Mutating a nanobody against a pentapeptide repeat protein

The target was a pentapeptide repeat protein from Chlorogloeopsis fritschii, or possibly one domain of it. The site was a patch of strands and adjoining loops that mixed hydrophobic, polar and charged side chains.

Target sequence: MIEGILEGCNMEGASLRNAGLGDSTIGDTNLRNANLEGCSGEISMINVELTGAVGFRPSIVFAGYRKLTLPDGRFIADWQTEEI

Starting nanobody: QVQLVESGGGLVQAGGSLRLSCAASGRNWDLYAMGWFRQAPGKEREIVGAIDGIGRRKYYADSVRGRVTISRDYAQNTVYLQMNSLKPEDTAVYYCAAKRGSYTRLESFTKGYEYWGQGTQVTVSS

Co-folded model of the target and the binder:
């Protein structure tokens, strides 16, 4: 289980498969082409790039999101302006 | 350079309202939770309320629940504390504070604040 902040990381292509994300916040992080299959937790994402990531589910960001680029390339300003 | 500056304090009659502001500068505050604390003479400093970096999760101390609202304006890097139905017991110096981290649990909002403002006095007369 991961709790805390991941900030300013380049995790392009990284495998987080089956990772327990806990109450993590991920910010300013490149997750292009990352594998998020099977991740669990109540996390938030601020300024995160997910283009091409696999296994992303909207429930992963239950805690909220701002400045989020989705796997299909769509950009969401925040959880209040557009649901995913 | 990092700075938190409170404003909006003053003298108010019981039952009145005040809005405190905390202007944050000197860095990107998007990942920071922001909190309001207060300290009355002879008492320990206590949390009043907090809001996470996303702005979705908020905490309020029991002593003020239902009477205060915390909000933030990301474009202006400003956090607000709206206080209504003020009581003499609310008289204190109010401090803005900031910390990094995920704040999805109640206890995460109350500890670990790294940056603090100078404080603004709120005085509630009976």
């Amino acid at each position: 289980m991961i709790e805390g902040i991941l900030e300013g990381c380049n995790m392009e292509g990284a495998s987080l498969r089956n990772a327990g994300l806990g109450d993590s916040t991920i910010g300013d992080t490149n997750l292009r082409n990352a594998n998020l299959e099977g991740c669990s937790g109540e996390i938030s994402m601020i300024n995160v790039e997910l283009t091409g990531a696999v296994g992303f589910r909207p429930s992963i960001v239950f805690a909220g999101y701002r400045k989020l680029t989705l796997p299909d390339g769509r950009f969401i300003a925040d959880w209040q302006t557009e649901e995913i | 350079q990092v700075q938190l500056v409170e404003s909006g304090g003053g003298l108010v009659q019981a039952g009145g309202s005040l809005r405190l502001s905390c202007a944050a500068s000197g860095r990107n505050w998007d990942l920071y939770a922001m909190g309001w604390f207060r300290q009355a003479p002879g008492k320990e400093r206590e949390i009043v309320g907090a809001i996470d970096g996303i702005g979705r999760r908020k905490y309020y101390a029991d002593s003020v629940r239902g009477r205060v609202t915390i909000s933030r304006d990301y474009a202006q890097n400003t956090v607000y504390l709206q206080m209504n139905s003020l009581k003499p017991e609310d008289t204190a110096v109010y401090y803005c504070a900031a910390k990094r981290g995920s704040y999805t649990r109640l206890e995460s909002f109350t500890k670990g604040y790294e940056y603090w403002g100078q404080g603004t006095q709120v005085t509630v007369s009976s």

Numbering runs sequentially along each chain, without an antibody scheme. All structures and effects on binding described here were computed, and none was measured in a laboratory. Each design was made from the best one so far, called the template, and compared with it. Mutations always refer to the nanobody.

The first design had serine in place of Arg57 in CDR2, with aspartate for Ser102 and threonine for Arg105 in CDR3. The starting nanobody had no reliable placement on the target, so the old residues had no known partners. The combination was predicted to be harmful and was dropped. It could not be placed either, leaving no contacts to explain the result.

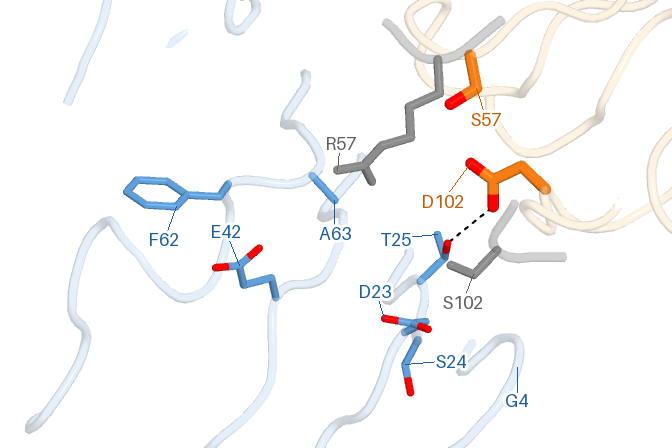
Asp102 and Ser57 near target Asp23, Ser24 and Phe62, with old side chains gray, new ones orange and target residues blue. Dashes in these pictures mark polar contacts in a single prediction; a bond that most other predictions lack is treated as absent in the text.

The second design put valine in place of Ile54 in CDR2, whose contacts were likewise unknown. It was superior by the score and became the template. A definite pose emerged, with Val54 against target Ile46, Gly64, Tyr65 and Arg66 and its backbone hydrogen-bonded to target Trp79. Valine is one carbon smaller than isoleucine, which suggested a snug hydrophobic spot.

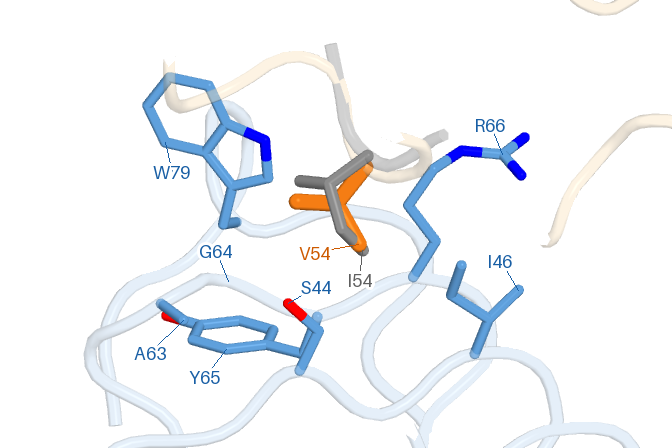
Valine for Ile54, with target Ile46, Tyr65, Arg66 and Trp79.

Next came proline in place of Gly53, which grazed target Ile46, and asparagine in place of CDR3's Tyr103, which had no lasting contact. The pair was predicted to be helpful and was kept. Pro53 brushed target Ile46 and Arg66, while Asn103 found no steady partner. Val54 gained packing on target Trp79, and Arg57 left target Ala63. Proline may have stiffened CDR2, but the two effects could not be separated.

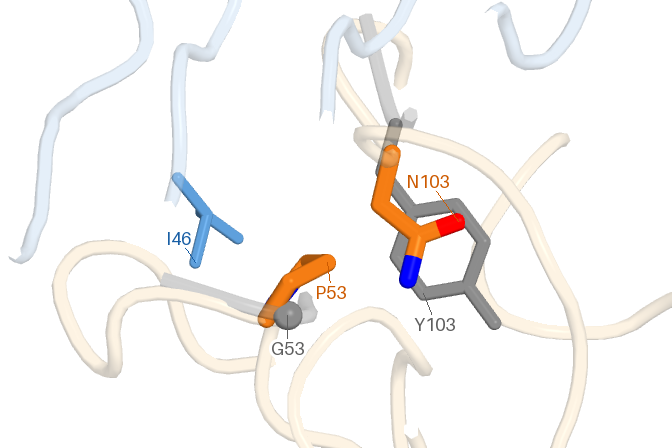
Proline for Gly53 and asparagine for Tyr103, with target Ile46.

Arginine was then tried in place of Lys99, a CDR3 residue without a steady target contact. The mutation was predicted to be harmless, and the template stayed. Arg99 kept the charge and likewise found no partner. Elsewhere, Ser102 gained a hydrogen bond to the target's Ser24 backbone while Thr104 lost one to target Asp23.

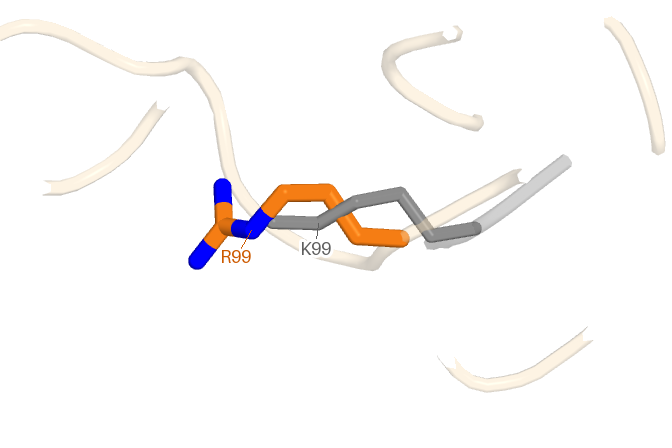
Arginine for Lys99, with no target residue close enough to draw.

The fifth design had arginine in place of Leu31, glycine for Pro53 and serine for Arg100. Leu31, in CDR1, had packed against target Glu7, Gly27 and Ile46, and Pro53 had touched only lightly. Arg100 had rested on target Ile5 and formed a salt bridge with target Glu7. This design was inferior by the score and was set aside. Arg31 paired with target Glu7 and Asp28 but approached the like charge of target Lys67, and neither Gly53 nor Ser100 held a contact. The new salt bridges perhaps failed to repay that repulsion and the loss of Arg100.

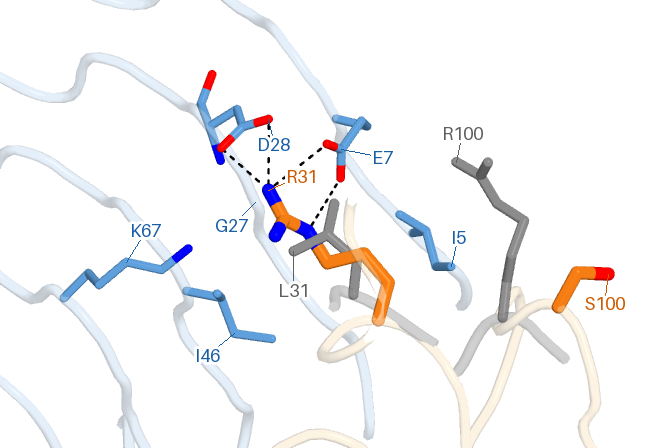
Arginine for Leu31 and serine for Arg100, with target Ile5, Glu7, Asp28 and Lys67.

Another design put phenylalanine in place of both Leu31 and Gly55, and aspartate in place of Arg56. Leu31 had lain against target Glu7, Gly27 and Ile46, and Gly55 had skimmed target Trp79. Arg56 had packed on that tryptophan and hydrogen-bonded to the target's Phe62 backbone. The set was predicted to be very harmful and was discarded. No dependable pose remained. Added bulk and a charge reversal in CDR2 were plausible causes, but no one mutation could be blamed.

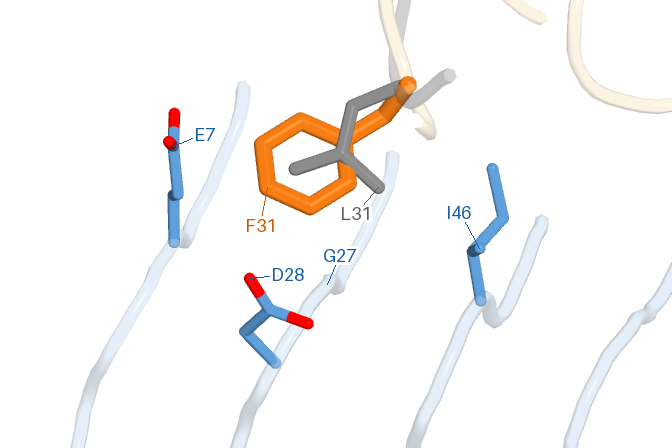
Phenylalanine for Leu31, with target Glu7, Gly27, Asp28 and Ile46.

Isoleucine then went in place of CDR1's Asp30, which had salt bridges to target Arg66 and Lys67. The score rated it inferior, so aspartate stayed. Ile30 packed on target Ile46, Ser102 gained hydrogen bonds and Thr104 lost one. An acid probably suited this positively charged neighborhood better than a hydrocarbon did.

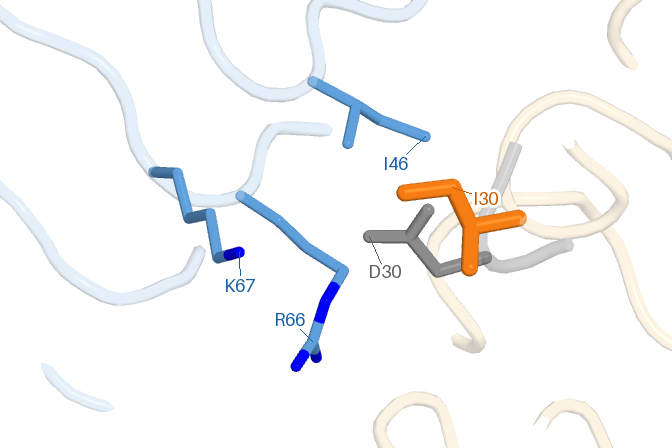
Isoleucine for Asp30, with target Ile46, Arg66 and Lys67.

The eighth design combined glutamate in place of Asp30, the partner of target Arg66 and Lys67, with glycine in place of Arg56, which held target Phe62 and Trp79. Predicted to be harmful, it went no further. Glu30 preserved both salt bridges, but Gly56 hardly reached target Trp79, and Val54 lost its packing on target Arg66. Removing the arginine seemed the likelier cost.

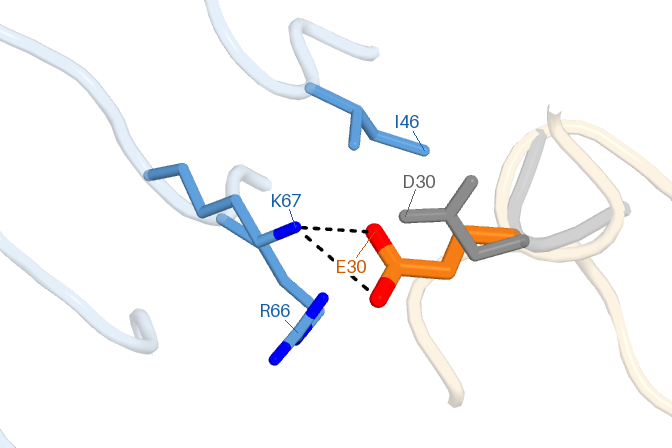
Glutamate for Asp30, with target Ile46, Arg66 and Lys67.

Tyrosines in place of Asp52 and Gly55 followed, along with phenylalanine for Gly101 in CDR3. The old residues had made only glancing contacts: Asp52 with target Ala63, Gly55 with target Trp79, and Gly101 with target Ile5 and Thr25. The result was far inferior by the score and was rejected. The nanobody could no longer be placed reliably. A light contact need not mean spare room, and the rings may have crowded the interface.

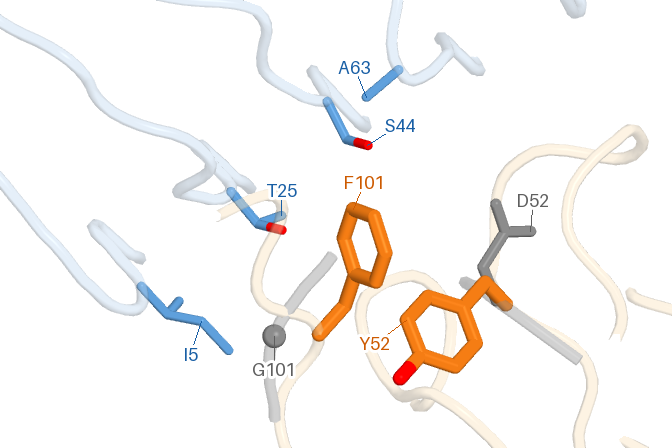
Phenylalanine for Gly101 and tyrosine for Asp52, overlaid on the template's pose near target Ile5, Thr25 and Ala63.

The tenth design had threonine in place of Pro53, isoleucine for Val54 and aspartate for Arg56. Pro53 had grazed the target, Val54 had nestled among target Ile46, Gly64, Tyr65, Arg66 and Trp79, and Arg56 had held target Phe62 and Trp79. The prediction was very harmful, and the template stood. The pose became uncertain, as it had been with Ile54 at the start and with Asp56 earlier, so either could have contributed.

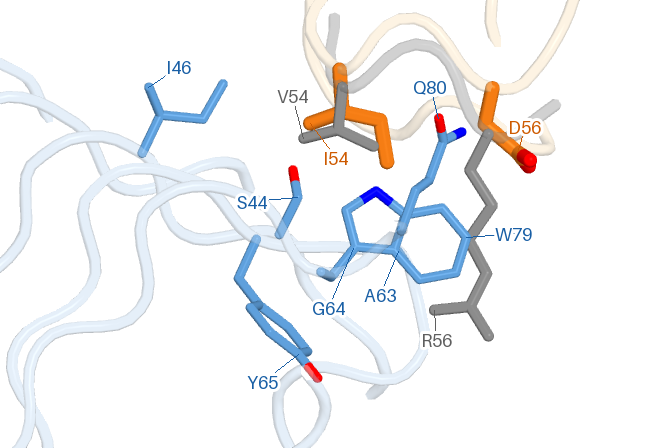
Isoleucine for Val54 and aspartate for Arg56, with target Ile46, Tyr65 and Trp79.

Then came tyrosine in place of Asp30, isoleucine for Leu31 and arginine for Gly101. Asp30 had paired with target Arg66 and Lys67, Leu31 had covered target Glu7, Gly27 and Ile46, and Gly101 had brushed target Ile5 and Thr25. Inferior by the score, this design was abandoned. Tyr30 hydrogen-bonded to target Asp28 and packed on it and Ile46, Ile31 shifted to target Ile5 and Glu7, and Arg101 made only faint contacts. Losing the acid at position 30 may again have mattered.

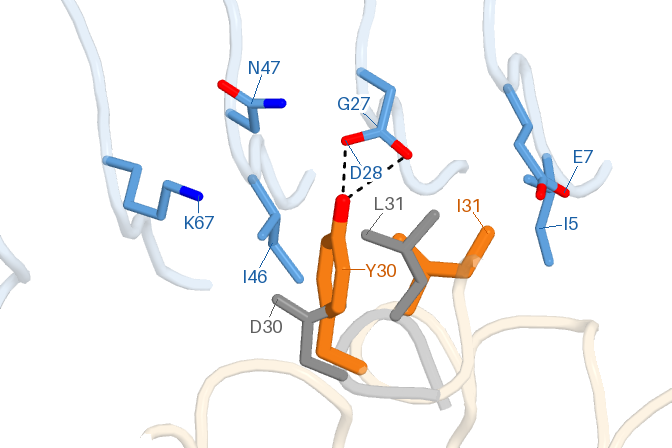
Isoleucine for Leu31 and tyrosine for Asp30, with target Ile5, Glu7, Asp28 and Ile46.

Proline was tried in place of Thr104, a CDR3 residue that packed against target Asp23 and hydrogen-bonded to it. It was predicted to be harmless but no gain, and was not adopted. Pro104 leaned on target Glu42, and Ser102 gained a hydrogen bond to target Ser44, while Asp30 and Arg56 each lost a polar contact. The threonine's hydrogen bond appeared dispensable.

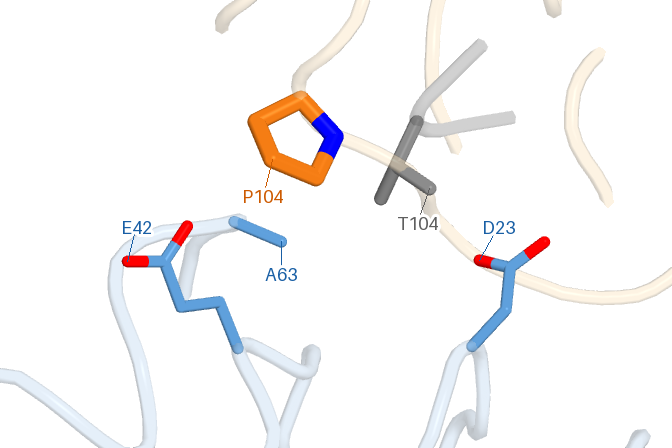
Proline for Thr104, with target Asp23, Glu42 and Ala63.

The thirteenth design had glycine in place of CDR1's Asn28, alanine for Asp52 and arginine for Thr104. Asn28 had hydrogen-bonded to target Glu7, Asp52 had skimmed target Ala63, and Thr104 had bonded to target Asp23. The mutations were predicted to be very harmful and were dropped. With no trustworthy pose, contacts could not identify the cause, though arginine might have been too large despite the nearby target acids.

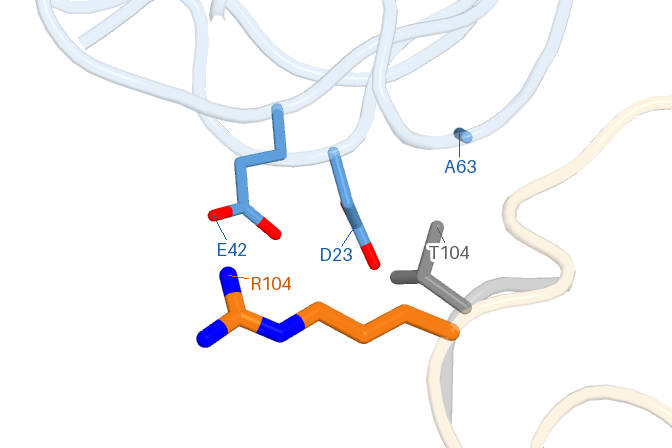
Arginine for Thr104, overlaid on the template's pose near target Asp23, Glu42 and Ala63.

Glycine in place of Asn28 was next combined with phenylalanine for Leu31 and arginine for Lys99. Asn28 had bonded to target Glu7, Leu31 had packed on target Glu7, Gly27 and Ile46, and Lys99 had lacked a partner. This design proved superior by the score and became the template. Gly28 gave up the hydrogen bond, but Phe31 kept leucine's contacts and added target Ile5 and Asp28, and Arg99 formed a salt bridge with target Glu3. Ser102 gained hydrogen bonds, while Asp30 lost target Lys67. The ring probably covered the strands more fully, though credit belonged to the set. Each mutation had appeared before without a gain, showing how much context mattered.

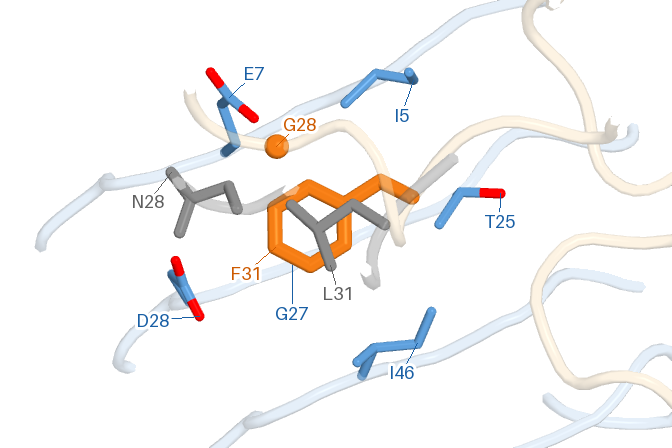
Phenylalanine for Leu31 and glycine for Asn28, with target Ile5, Glu7, Gly27 and Ile46.

Glutamate was then tested alone in place of Asp30, now paired only with target Arg66. The score was about level, so aspartate remained. Glu30 lost the salt bridge and sat near the like-charged target Asp28. The contacts did not explain this tolerance, but that bridge seemed inessential in this template.

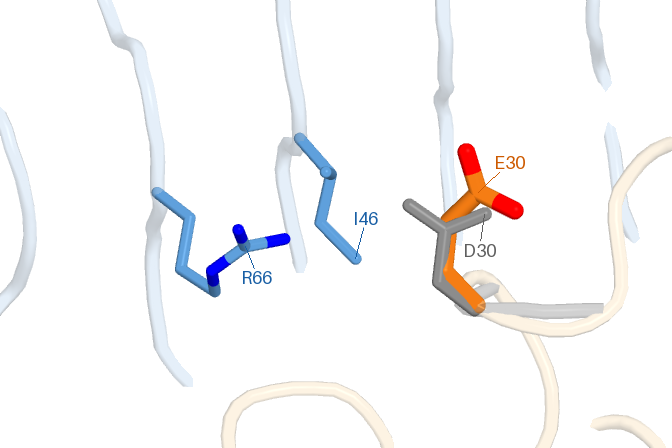
Glutamate for Asp30, with target Ile46 and Arg66.

The sixteenth design put asparagine in place of Ser102, which packed on target Asp23 and hydrogen-bonded to target Asp23, Ser24, Thr25 and Ser44. The mutation was predicted to be helpful and was carried forward. Asn102 bonded to target Asp23, Ser24 and Ser44 and packed on target Ala63. Phe31 also reached target Thr25, though Thr104 lost some packing. An amide both donates and accepts hydrogen bonds, and its longer reach may have suited this polar patch.

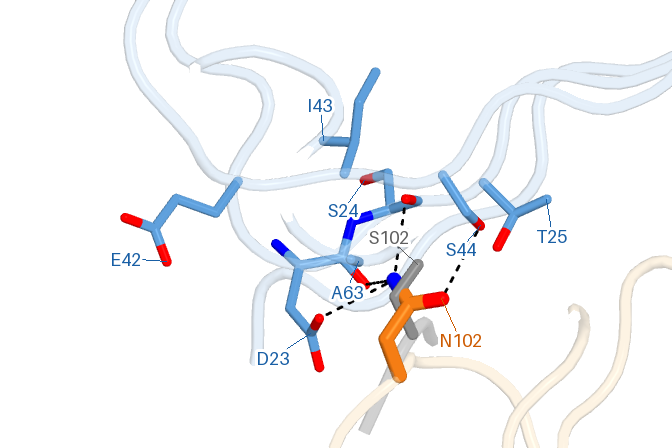
Asparagine for Ser102, with target Asp23, Ser24, Ser44 and Ala63.

Tyrosine in place of Arg56 came next, with histidine for Asn103. Arg56 had contacted target Phe62 and Trp79 and now also formed a salt bridge with target Glu83, while Asn103's backbone bonded to target Asp23. The pair was inferior by the score and was not kept. His103 retained the backbone bond and packed on target Asp23, but Tyr56 kept only the packing on target Trp79. Arginine's polar contacts were probably missed.

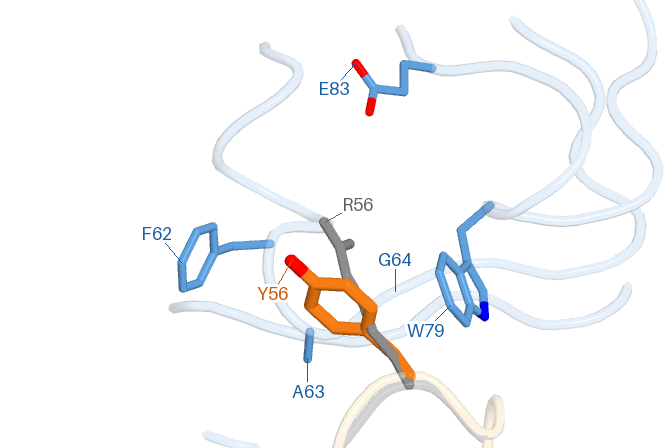
Tyrosine for Arg56, with target Phe62, Trp79 and Glu83.

Asparagine was tried in place of Gly112, a CDR3 residue with no regular target contact. It was predicted to be harmless, leaving the template unchanged. Asn112 also stayed clear of the target, which likely explained the indifference.

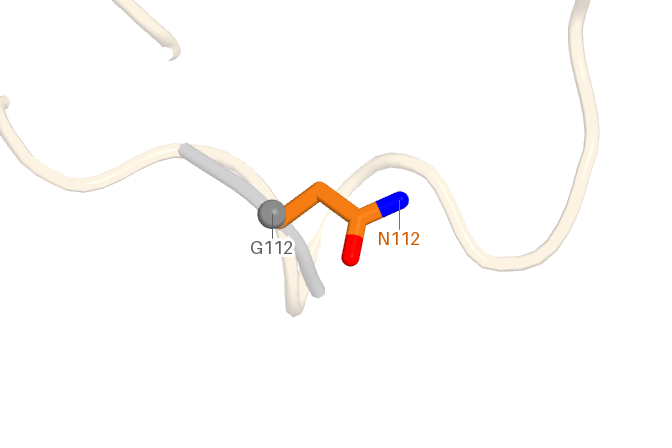
Asparagine for Gly112, with no target residue near enough to draw.

The nineteenth design had glycine in place of Asn102, serine for Lys111 and asparagine for Gly112. Asn102 had engaged target Asp23, Ser24, Ser44 and Ala63, while the other two had no steady contacts. The combination was predicted to be helpful and became the template. Gly102 kept only a backbone bond to target Asp23, and Phe31 left target Thr25, but Asn103 gained hydrogen bonds to target Asp23 and Ser24. Ser111 and Asn112 remained off the interface. Glycine may have let the neighboring amide take over the polar patch, although its effect was not isolated.

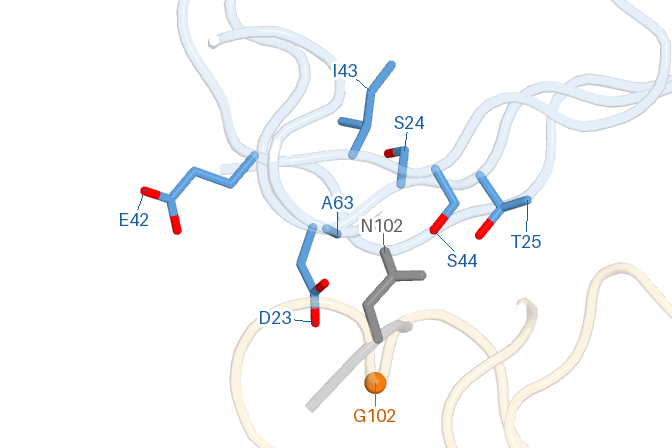
Glycine for Asn102, with target Asp23, Ser24, Thr25 and Ser44.

That design was the best overall, far superior to the start by the score, with a confidently predicted interface. It carried Gly28, Phe31, Pro53, Val54, Arg99, Gly102, Asn103, Ser111 and Asn112.

Final nanobody: QVQLVESGGGLVQAGGSLRLSCAASGRGWDFYAMGWFRQAPGKEREIVGAIDPVGRRKYYADSVRGRVTISRDYAQNTVYLQMNSLKPEDTAVYYCAARRGGNTRLESFTSNYEYWGQGTQVTVSS

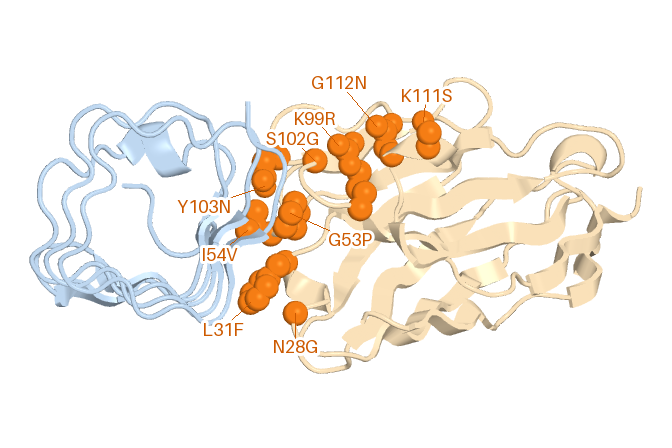
The final complex, with the target pale blue, the nanobody pale orange and side chains that differ from the start as orange spheres.

Against this target, the predictions favored a hydrophobic center with polar partners around it. Nanobody position 54 called for a compact valine beside target Ile46 and Trp79. Position 31 suited a broad ring across target Ile5, Gly27 and Ile46, at least alongside Gly28 and Arg99. Arginines at 56, 99 and 100 met target Phe62 and Trp79, Glu3, and Ile5 respectively, and an acid was preferred at 30, near target Arg66. The patch around target Asp23, Ser24, Thr25 and Ser44 favored a neutral amide, finally supplied by Asn103 and supported by backbone bonds from positions 102 to 104.

The predictions argued against isoleucine at 54 and an uncharged bulky residue at 30. Designs that replaced Asp52 or Arg56, or enlarged Gly55 or Gly101, also fared worse, though those mutations were only ever tried in combination.